Swaps in a nanobody against a Tox-REase-7 domain-containing protein

Target, a Tox-REase-7 domain-containing protein from Archangiaceae (possibly one domain of it): MPPNRPIGSSPTQNSQLQTDIEYLQKLGAKNIRVNQQQVTMENVQRVGTNRPDLQFDYNGRRYHVEYDTPTSGRGVGHQVRISSNDPDAEIILLIVP

Starting nanobody, numbered sequentially along the chain: EVQLVESGGGVVQPGRSLRLSCAASGFEIPVSDMHWVRQAPGKGLEWIGNIRMAGTTNYNPSLKSLVTISRDDSTNTLYLQMNSLRAEDTAIYYCARANRNPGGQPLSYWGKGTLVTVSS

Modelled complex:
């Protein structure tokens, strides 16, 4: 079971996060990390110092989900850092009001 | 290689319903942000809506009561259901995938489109 950790103070974003985790578990995703240091898919190696909101493996790719608001814009900076740490990283930006 | 192929277009009578399909290859629809966009003759692009991870959908408010976006994860296929079609719904309908990388275009992978003509 992935840890039941918040990704911030937003109840709406944390509720969406729990829905997404349940969906991913049913989909068969593996190595789900929540608000934890970024890791590679190979050997689960820690890279950089950032903490993506949600990470998981699915069909041979490592995905990173960042939750943002319509007005924040902070998610873009997070996406750049994830890609800098791991050029093979897949990034999903989800806008949750 | 990412590919998107729309199908199901054609000539339909006003008031009828139509379901369009978008077959995807080279990526996984279940973890993608997928969009439908249309272009009526002589008009600009009109966003219809999207479906993303966990099945969350958002719709253009002007079309919300007329359309439903769904997908079949097992066949990697995206759908657009359209109801109560009118002549103004005549357009080329495209499916598209949102760009996953920062600094890229918002919708970077597009199908070739499928034409829907609503006519008596």
């Amino acid at each position: 079971m992935p840890p039941n950790r918040p990704i911030g103070s937003s109840p709406t974003q944390n509720s969406q996060l729990q829905t997404d985790i349940e969906y991913l578990q049913k989909l068969g995703a593996k190595n789900i990390r929540v608000n934890q240091q970024q890791v590679t898919m190979e050997n689960v190696q820690r890279v950089g110092t950032n903490r993506p909101d949600l990470q998981f493996d699915y069909n041979g790719r490592r995905y990173h989900v960042e939750y943002d608001t319509p007005t924040s814009g902070r998610g873009v900076g997070h996406q750049v850092r994830i890609s800098s740490n791991d050029p093979d990283a897949e990034i999903i930006l989800l806008i949750v009001p | 290689e990412v590919q998107l192929v729309e199908s199901g277009g054609g000539v339909v009578q006003p008031g009828r319903s139509l379901r369009l399909s978008c077959a995807a290859s080279g990526f996984e629809i279940p973890v993608s942000d997928m969009h439908w966009v249309r272009q009526a003759p002589g008009k600009g692009l009109e966003w219809i809506g999207n479906i993303r991870m966990a099945g969350t959908t958002n719709y253009n408010p002007s079309l919300k009561s007329l359309v439903t976006i769904s997908r079949d994860d097992s066949t990697n296929t995206l759908y657009l259901q359209m109801n109560s079609l009118r002549a103004e719904d005549t357009a080329i309908y495209y499916c598209a995938r949102a760009n996953r990388n920062p600094g890229g275009q918002p919708l970077s992978y597009w199908g070739k489109g499928t034409l829907v003509t609503v006519s008596s």

All structures and binding changes came from a model's prediction and appraisal of each variant's interface, not from measurement.

1. Asparagine in place of Pro30 and isoleucine in place of Val31, both in CDR1, ranked worse than the starting design. Pro30 had rested against target Leu27 with its backbone hydrogen-bonded to Tyr23, while Val31 had met the target's aromatic cluster of Phe56, Tyr58 and Tyr63. The variant could not be placed reliably, so neither swap could be singled out.

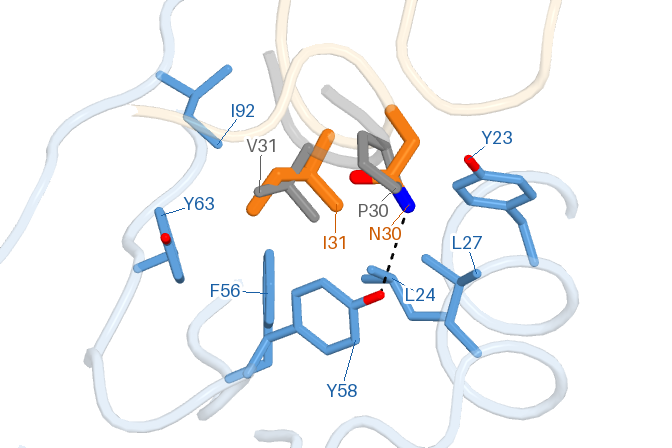
Isoleucine in place of Val31 and asparagine in place of Pro30, with old side chains gray, new ones orange and target residues, including Tyr23, Leu27, Phe56, Tyr58 and Tyr63, blue. Here and below, any dashes link polar atoms that lie close in one sampled model; the text counts only contacts that most of the models share.

2. Aspartate in place of Asn58 in CDR2 was predicted to be neutral. Neither side chain kept a consistent contact with the target, which may be why the added charge mattered little. The swap was not kept.

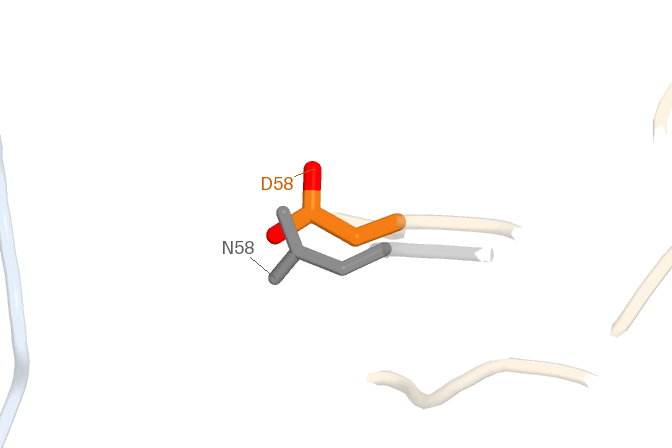
Aspartate in place of Asn58, with no target residue near enough to draw.

3. With isoleucine in place of Pro30 and tyrosine in place of CDR3's Arg100, the nanobody was less likely to bind, by the model. Arg100 had formed a salt bridge with target Glu90, which tyrosine cannot do, but the new pose was too uncertain to explain the result.

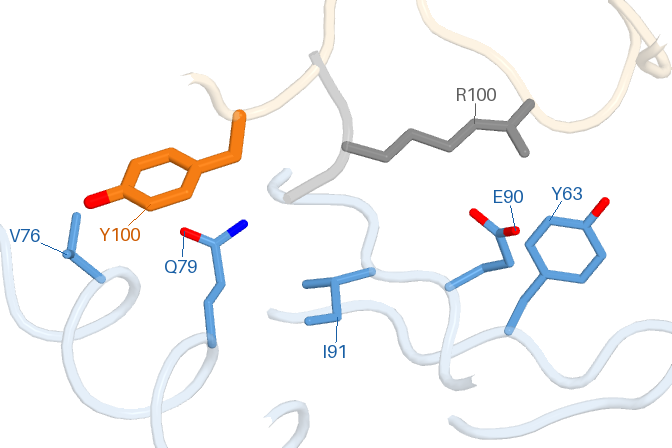
Tyrosine in place of Arg100, overlaid on the earlier design's pose near target Gln79, Glu90 and Ile91.

4. Tyrosine in place of Arg52 in CDR2 outperformed the starting design in silico and became the current lead. Arginine had touched target Leu94 and hydrogen-bonded to the Ile95 backbone. Tyrosine lay against target Asp20, Ile92 and Leu94 and hydrogen-bonded to Asp20, its ring probably suiting the hydrophobic strand better than a charged chain. Elsewhere, binder Thr56 gained a hydrogen bond to target Gln16, Arg97 a salt bridge to Glu90, and Arg100 contact with Gln79. Binder Ala54 and Pro102 left target Asp20 and Gln79, respectively.

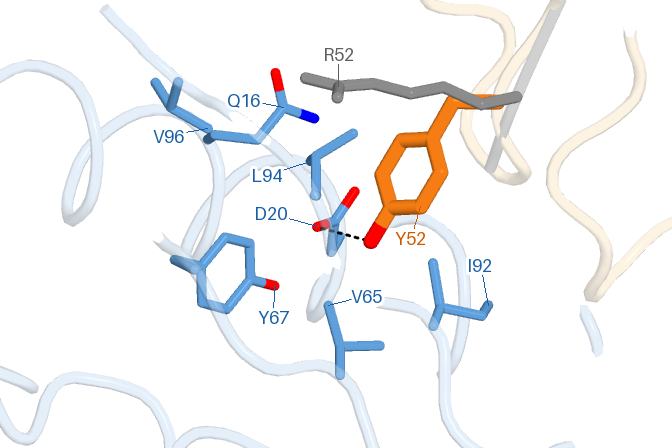
Tyrosine in place of Arg52, with target Gln16, Asp20, Ile92 and Leu94.

5. Leucine in place of CDR2's Met53, with tyrosine in place of Arg100, ranked worse than the current lead. Leucine kept target Asp20 and Tyr23 but lost Leu24 and Phe56, perhaps for lack of methionine's reach. Tyr100 traded target Leu93 for Val80 and lost a main-chain hydrogen bond with Ile91. Either swap could have been responsible.

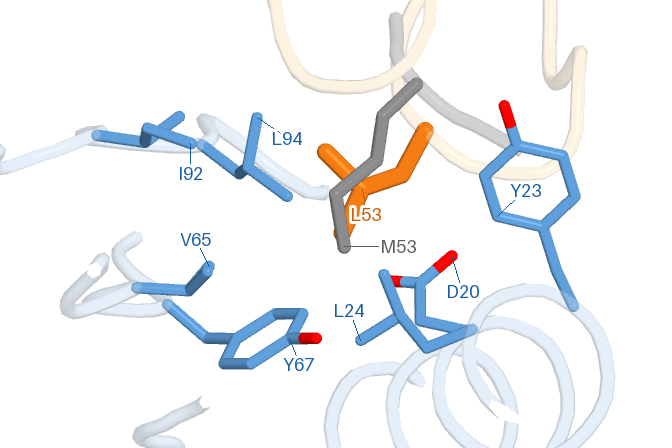
Leucine in place of Met53, with target Asp20, Tyr23 and Leu24.

6. Asparagine in place of Thr56 in CDR2 was predicted to be deleterious. Both residues hydrogen-bonded to target Gln16, so the contacts did not explain the difference.

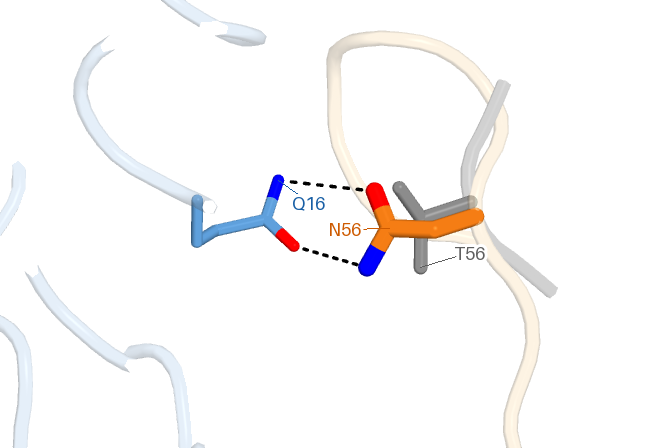
Asparagine in place of Thr56, beside target Gln16.

7. A variant with arginine in place of CDR1's Glu28 and serine in place of Arg100 underperformed in silico. Arg28 stayed against target Tyr58 and Asn59 but lacked glutamate's hydrogen bond to Asn59. Ser100 kept the main-chain bond with target Ile91 and hydrogen-bonded to Gln79, yet gave up arginine's packing against Gln79, Ile91 and Leu93. Serine may have covered too little surface, though neither swap was tested alone.

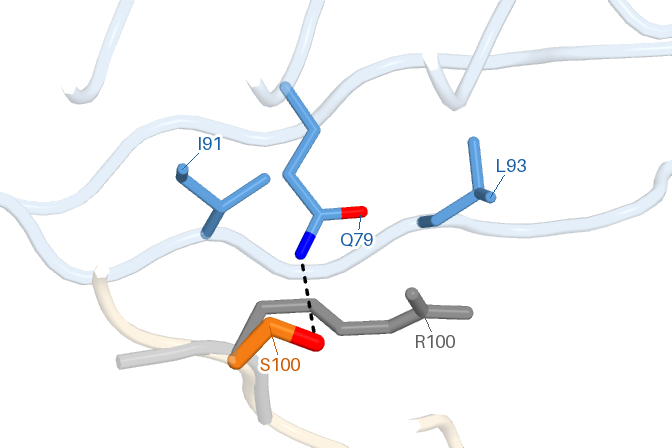
Serine in place of Arg100, with target Gln79, Ile91 and Leu93.

8. Tyrosine in place of Arg100, on its own, ranked worse. The ring touched the same target residues as arginine, Gln79, Ile91 and Leu93, but the main-chain hydrogen bond with Ile91 disappeared. Binder Pro102 picked up target Val80. In this pose, tyrosine apparently gained too little to repay the lost bond.

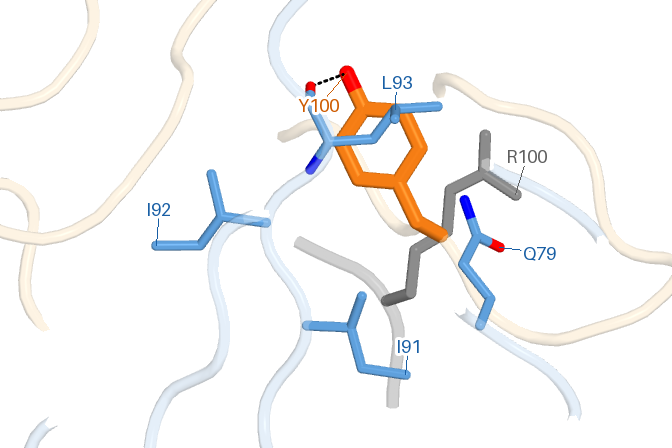
Tyrosine in place of Arg100, with target Gln79, Ile91, Ile92 and Leu93.

9. Glycine in place of Asn99 in CDR3 made binding less likely, by the model. Asparagine had leaned on target Ile92, whereas glycine only grazed Ile91, and binder Arg100 lost target Gln79. New contacts from binder Asp33, Tyr52 and Ala54 did not compensate. Removing the side chain may have both cost packing and loosened the loop.

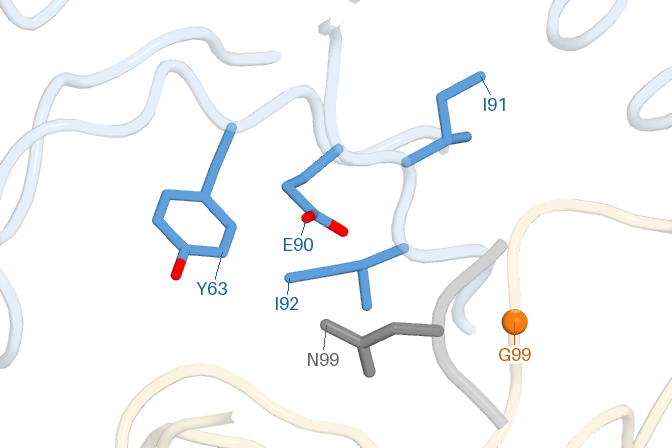
Glycine in place of Asn99, with target Tyr63, Glu90, Ile91 and Ile92.

10. Isoleucine in place of Pro30, as a single swap, underperformed the current lead in silico. It preserved the backbone hydrogen bond to target Tyr23 and the contact with Leu27, and added Tyr58. No lost contact accounted for the decline, but proline's rigid ring may have helped shape CDR1.

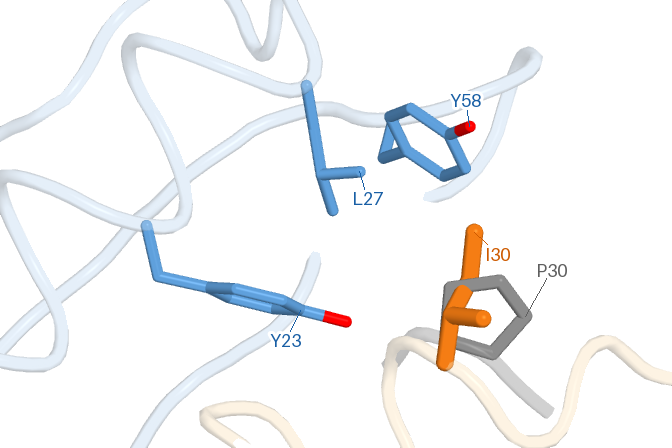
Isoleucine in place of Pro30, with target Tyr23, Leu27 and Tyr58.

11. Methionine in place of Gly103 in CDR3 was predicted to be deleterious. Neither residue engaged the target consistently, but binder Arg100 stopped packing against target Ile91. The effect was plausibly indirect, since glycine permits loop shapes that other residues resist.

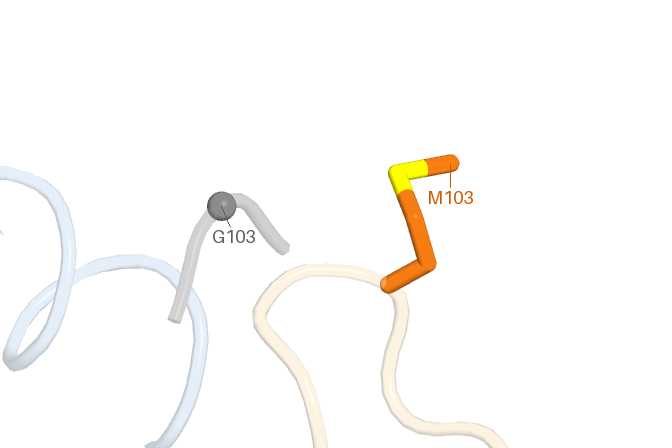
Methionine in place of Gly103, with the old binder overlaid on the new pose and no target residue near enough to draw.

12. Isoleucine in place of Val31, alone, ranked far worse. Both residues met target Phe56, Tyr58 and Tyr63, but contacts changed elsewhere. Binder Arg97 lost its salt bridge to target Glu90 and Arg100 its contact with Gln79, while binder Ala54, Asp73 and Pro102 gained contacts. Extra bulk on a stiff, beta-branched side chain may have fitted the aromatic cluster poorly, although the contacts did not explain so large a drop.

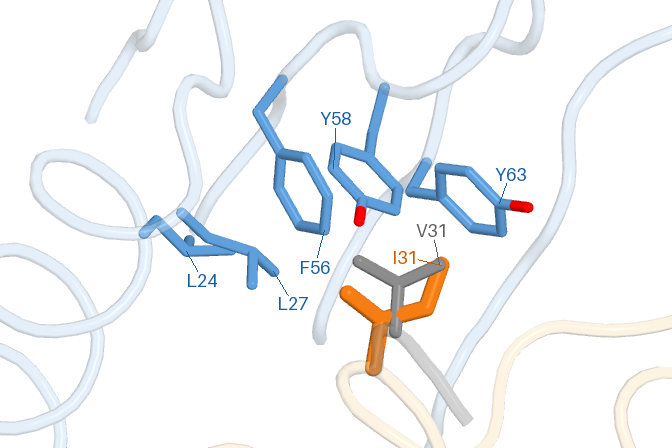
Isoleucine in place of Val31, with target Phe56, Tyr58 and Tyr63.

13. Aspartate in place of Glu28, with arginine in place of Tyr52, left the nanobody less likely to bind, by the model. Asp28 added a salt bridge to target Arg61 and hydrogen bonds to Tyr63. Arg52, however, kept only target Leu94, losing Asp20 and Ile92, and binder Thr56 and Arg100 also shed contacts. Given variant 4, undoing the tyrosine was the likelier cause.

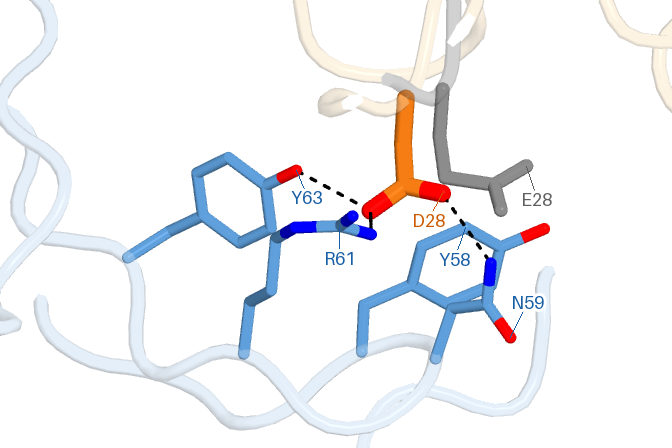
Aspartate in place of Glu28, with target Tyr58, Asn59, Arg61 and Tyr63.

14. Isoleucine in place of Asp33 in CDR1 underperformed in silico. Aspartate had only brushed target Ile92, whereas isoleucine settled against Ile92 and Leu94. Binder Tyr52 also gained a hydrogen bond to the target's Ile95 backbone, and Ala54 reached target Asp20. These gains left the outcome unexplained.

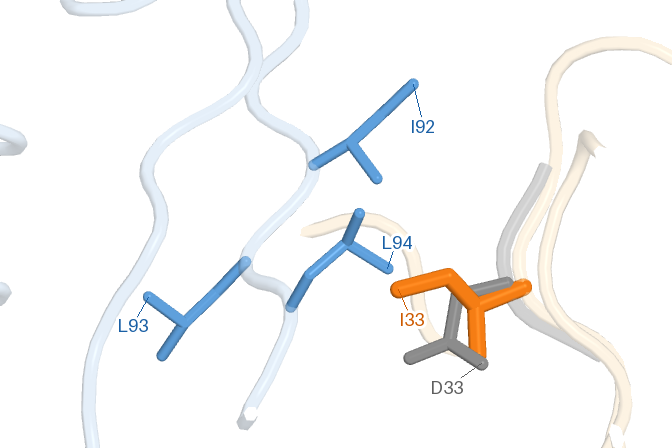
Isoleucine in place of Asp33, with target Ile92, Leu93 and Leu94.

15. Proline in place of Glu28 ranked about level with the current lead and was not kept. It retained target Tyr58 but lost both the contact and the hydrogen bond with Asn59, while binder Pro102 gained target Ser83. The bond to Asn59 therefore seemed dispensable.

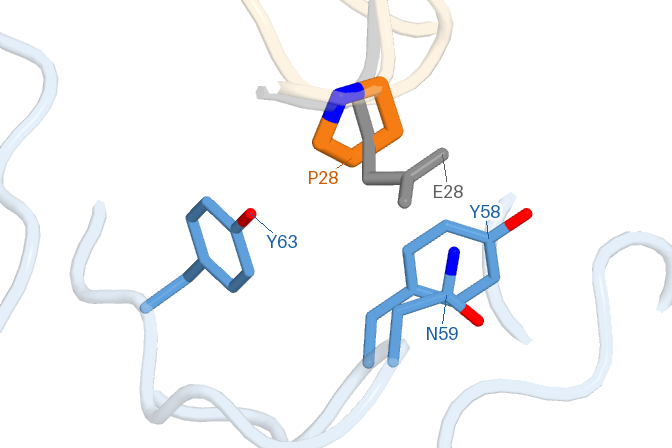
Proline in place of Glu28, with target Tyr58, Asn59 and Tyr63.

16. Methionine in place of Val31, with tyrosine in place of Arg100, ranked far better and became the current lead. The pose shifted. Met31 kept the target's aromatic cluster and extended to Ile92. Tyr100 left target Ile91, hydrogen-bonded to Asp68 and nestled among Glu66, Asp68, Pro70, Gly75, Val76, His78, Gln79 and Leu93. Binder Asp33 and Tyr52 both gained hydrogen bonds to the target's Ile95 backbone, and Asp33 also met target Leu94. Binder Glu28 lost target Tyr58, and Pro30 lost target Tyr23 and Leu27. Tyr100 alone had ranked worse, so flexible, unbranched methionine may have allowed a pose in which the ring found a fuller site. Met31 was never tested alone, leaving its separate effect unknown.

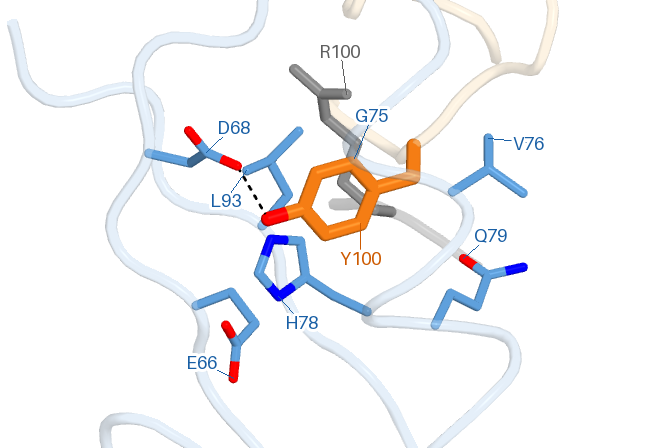
Tyrosine in place of Arg100, with the old binder overlaid on the new pose, among target Glu66, Asp68, Gly75, Val76, His78, Gln79 and Leu93.

The best design was variant 16, which carried Met31, Tyr52 and Tyr100, had a confidently predicted interface and ranked far better than the start: EVQLVESGGGVVQPGRSLRLSCAASGFEIPMSDMHWVRQAPGKGLEWIGNIYMAGTTNYNPSLKSLVTISRDDSTNTLYLQMNSLRAEDTAIYYCARANYNPGGQPLSYWGKGTLVTVSS

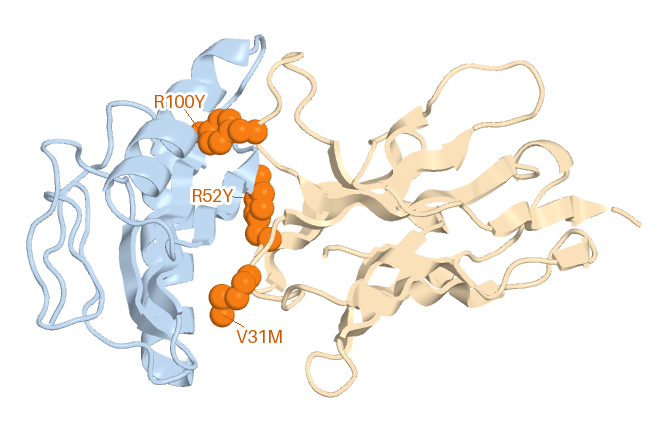
The final complex, with the target pale blue, the binder pale orange and side chains that differ from the start as orange spheres.

For this target, the predictions favored a binder that covered the hydrophobic strand from Ile92 to Ile95 and hydrogen-bonded to its backbone. Tyrosine at binder position 52 did both in the final pose, as did Asp33. They favored long, flexible hydrophobic side chains at binder positions 31 and 53, with Met31 against target Phe56, Tyr58, Tyr63 and Ile92, and Met53 reaching target Leu24, Phe56 and Leu94. Tyrosine at 100 was favored only alongside Met31, where it lay against the target helix from Gly75 to Gln79 and bonded to Asp68.

On the binder, the predictions argued against isoleucine at 30, 33 and especially 31, against arginine at 52, and for keeping Thr56, Asn99 and Gly103, though these were all tested before the final shift in pose. Extra contacts alone did not ensure a better ranking, and a swap disfavored singly could still belong to a favored pair.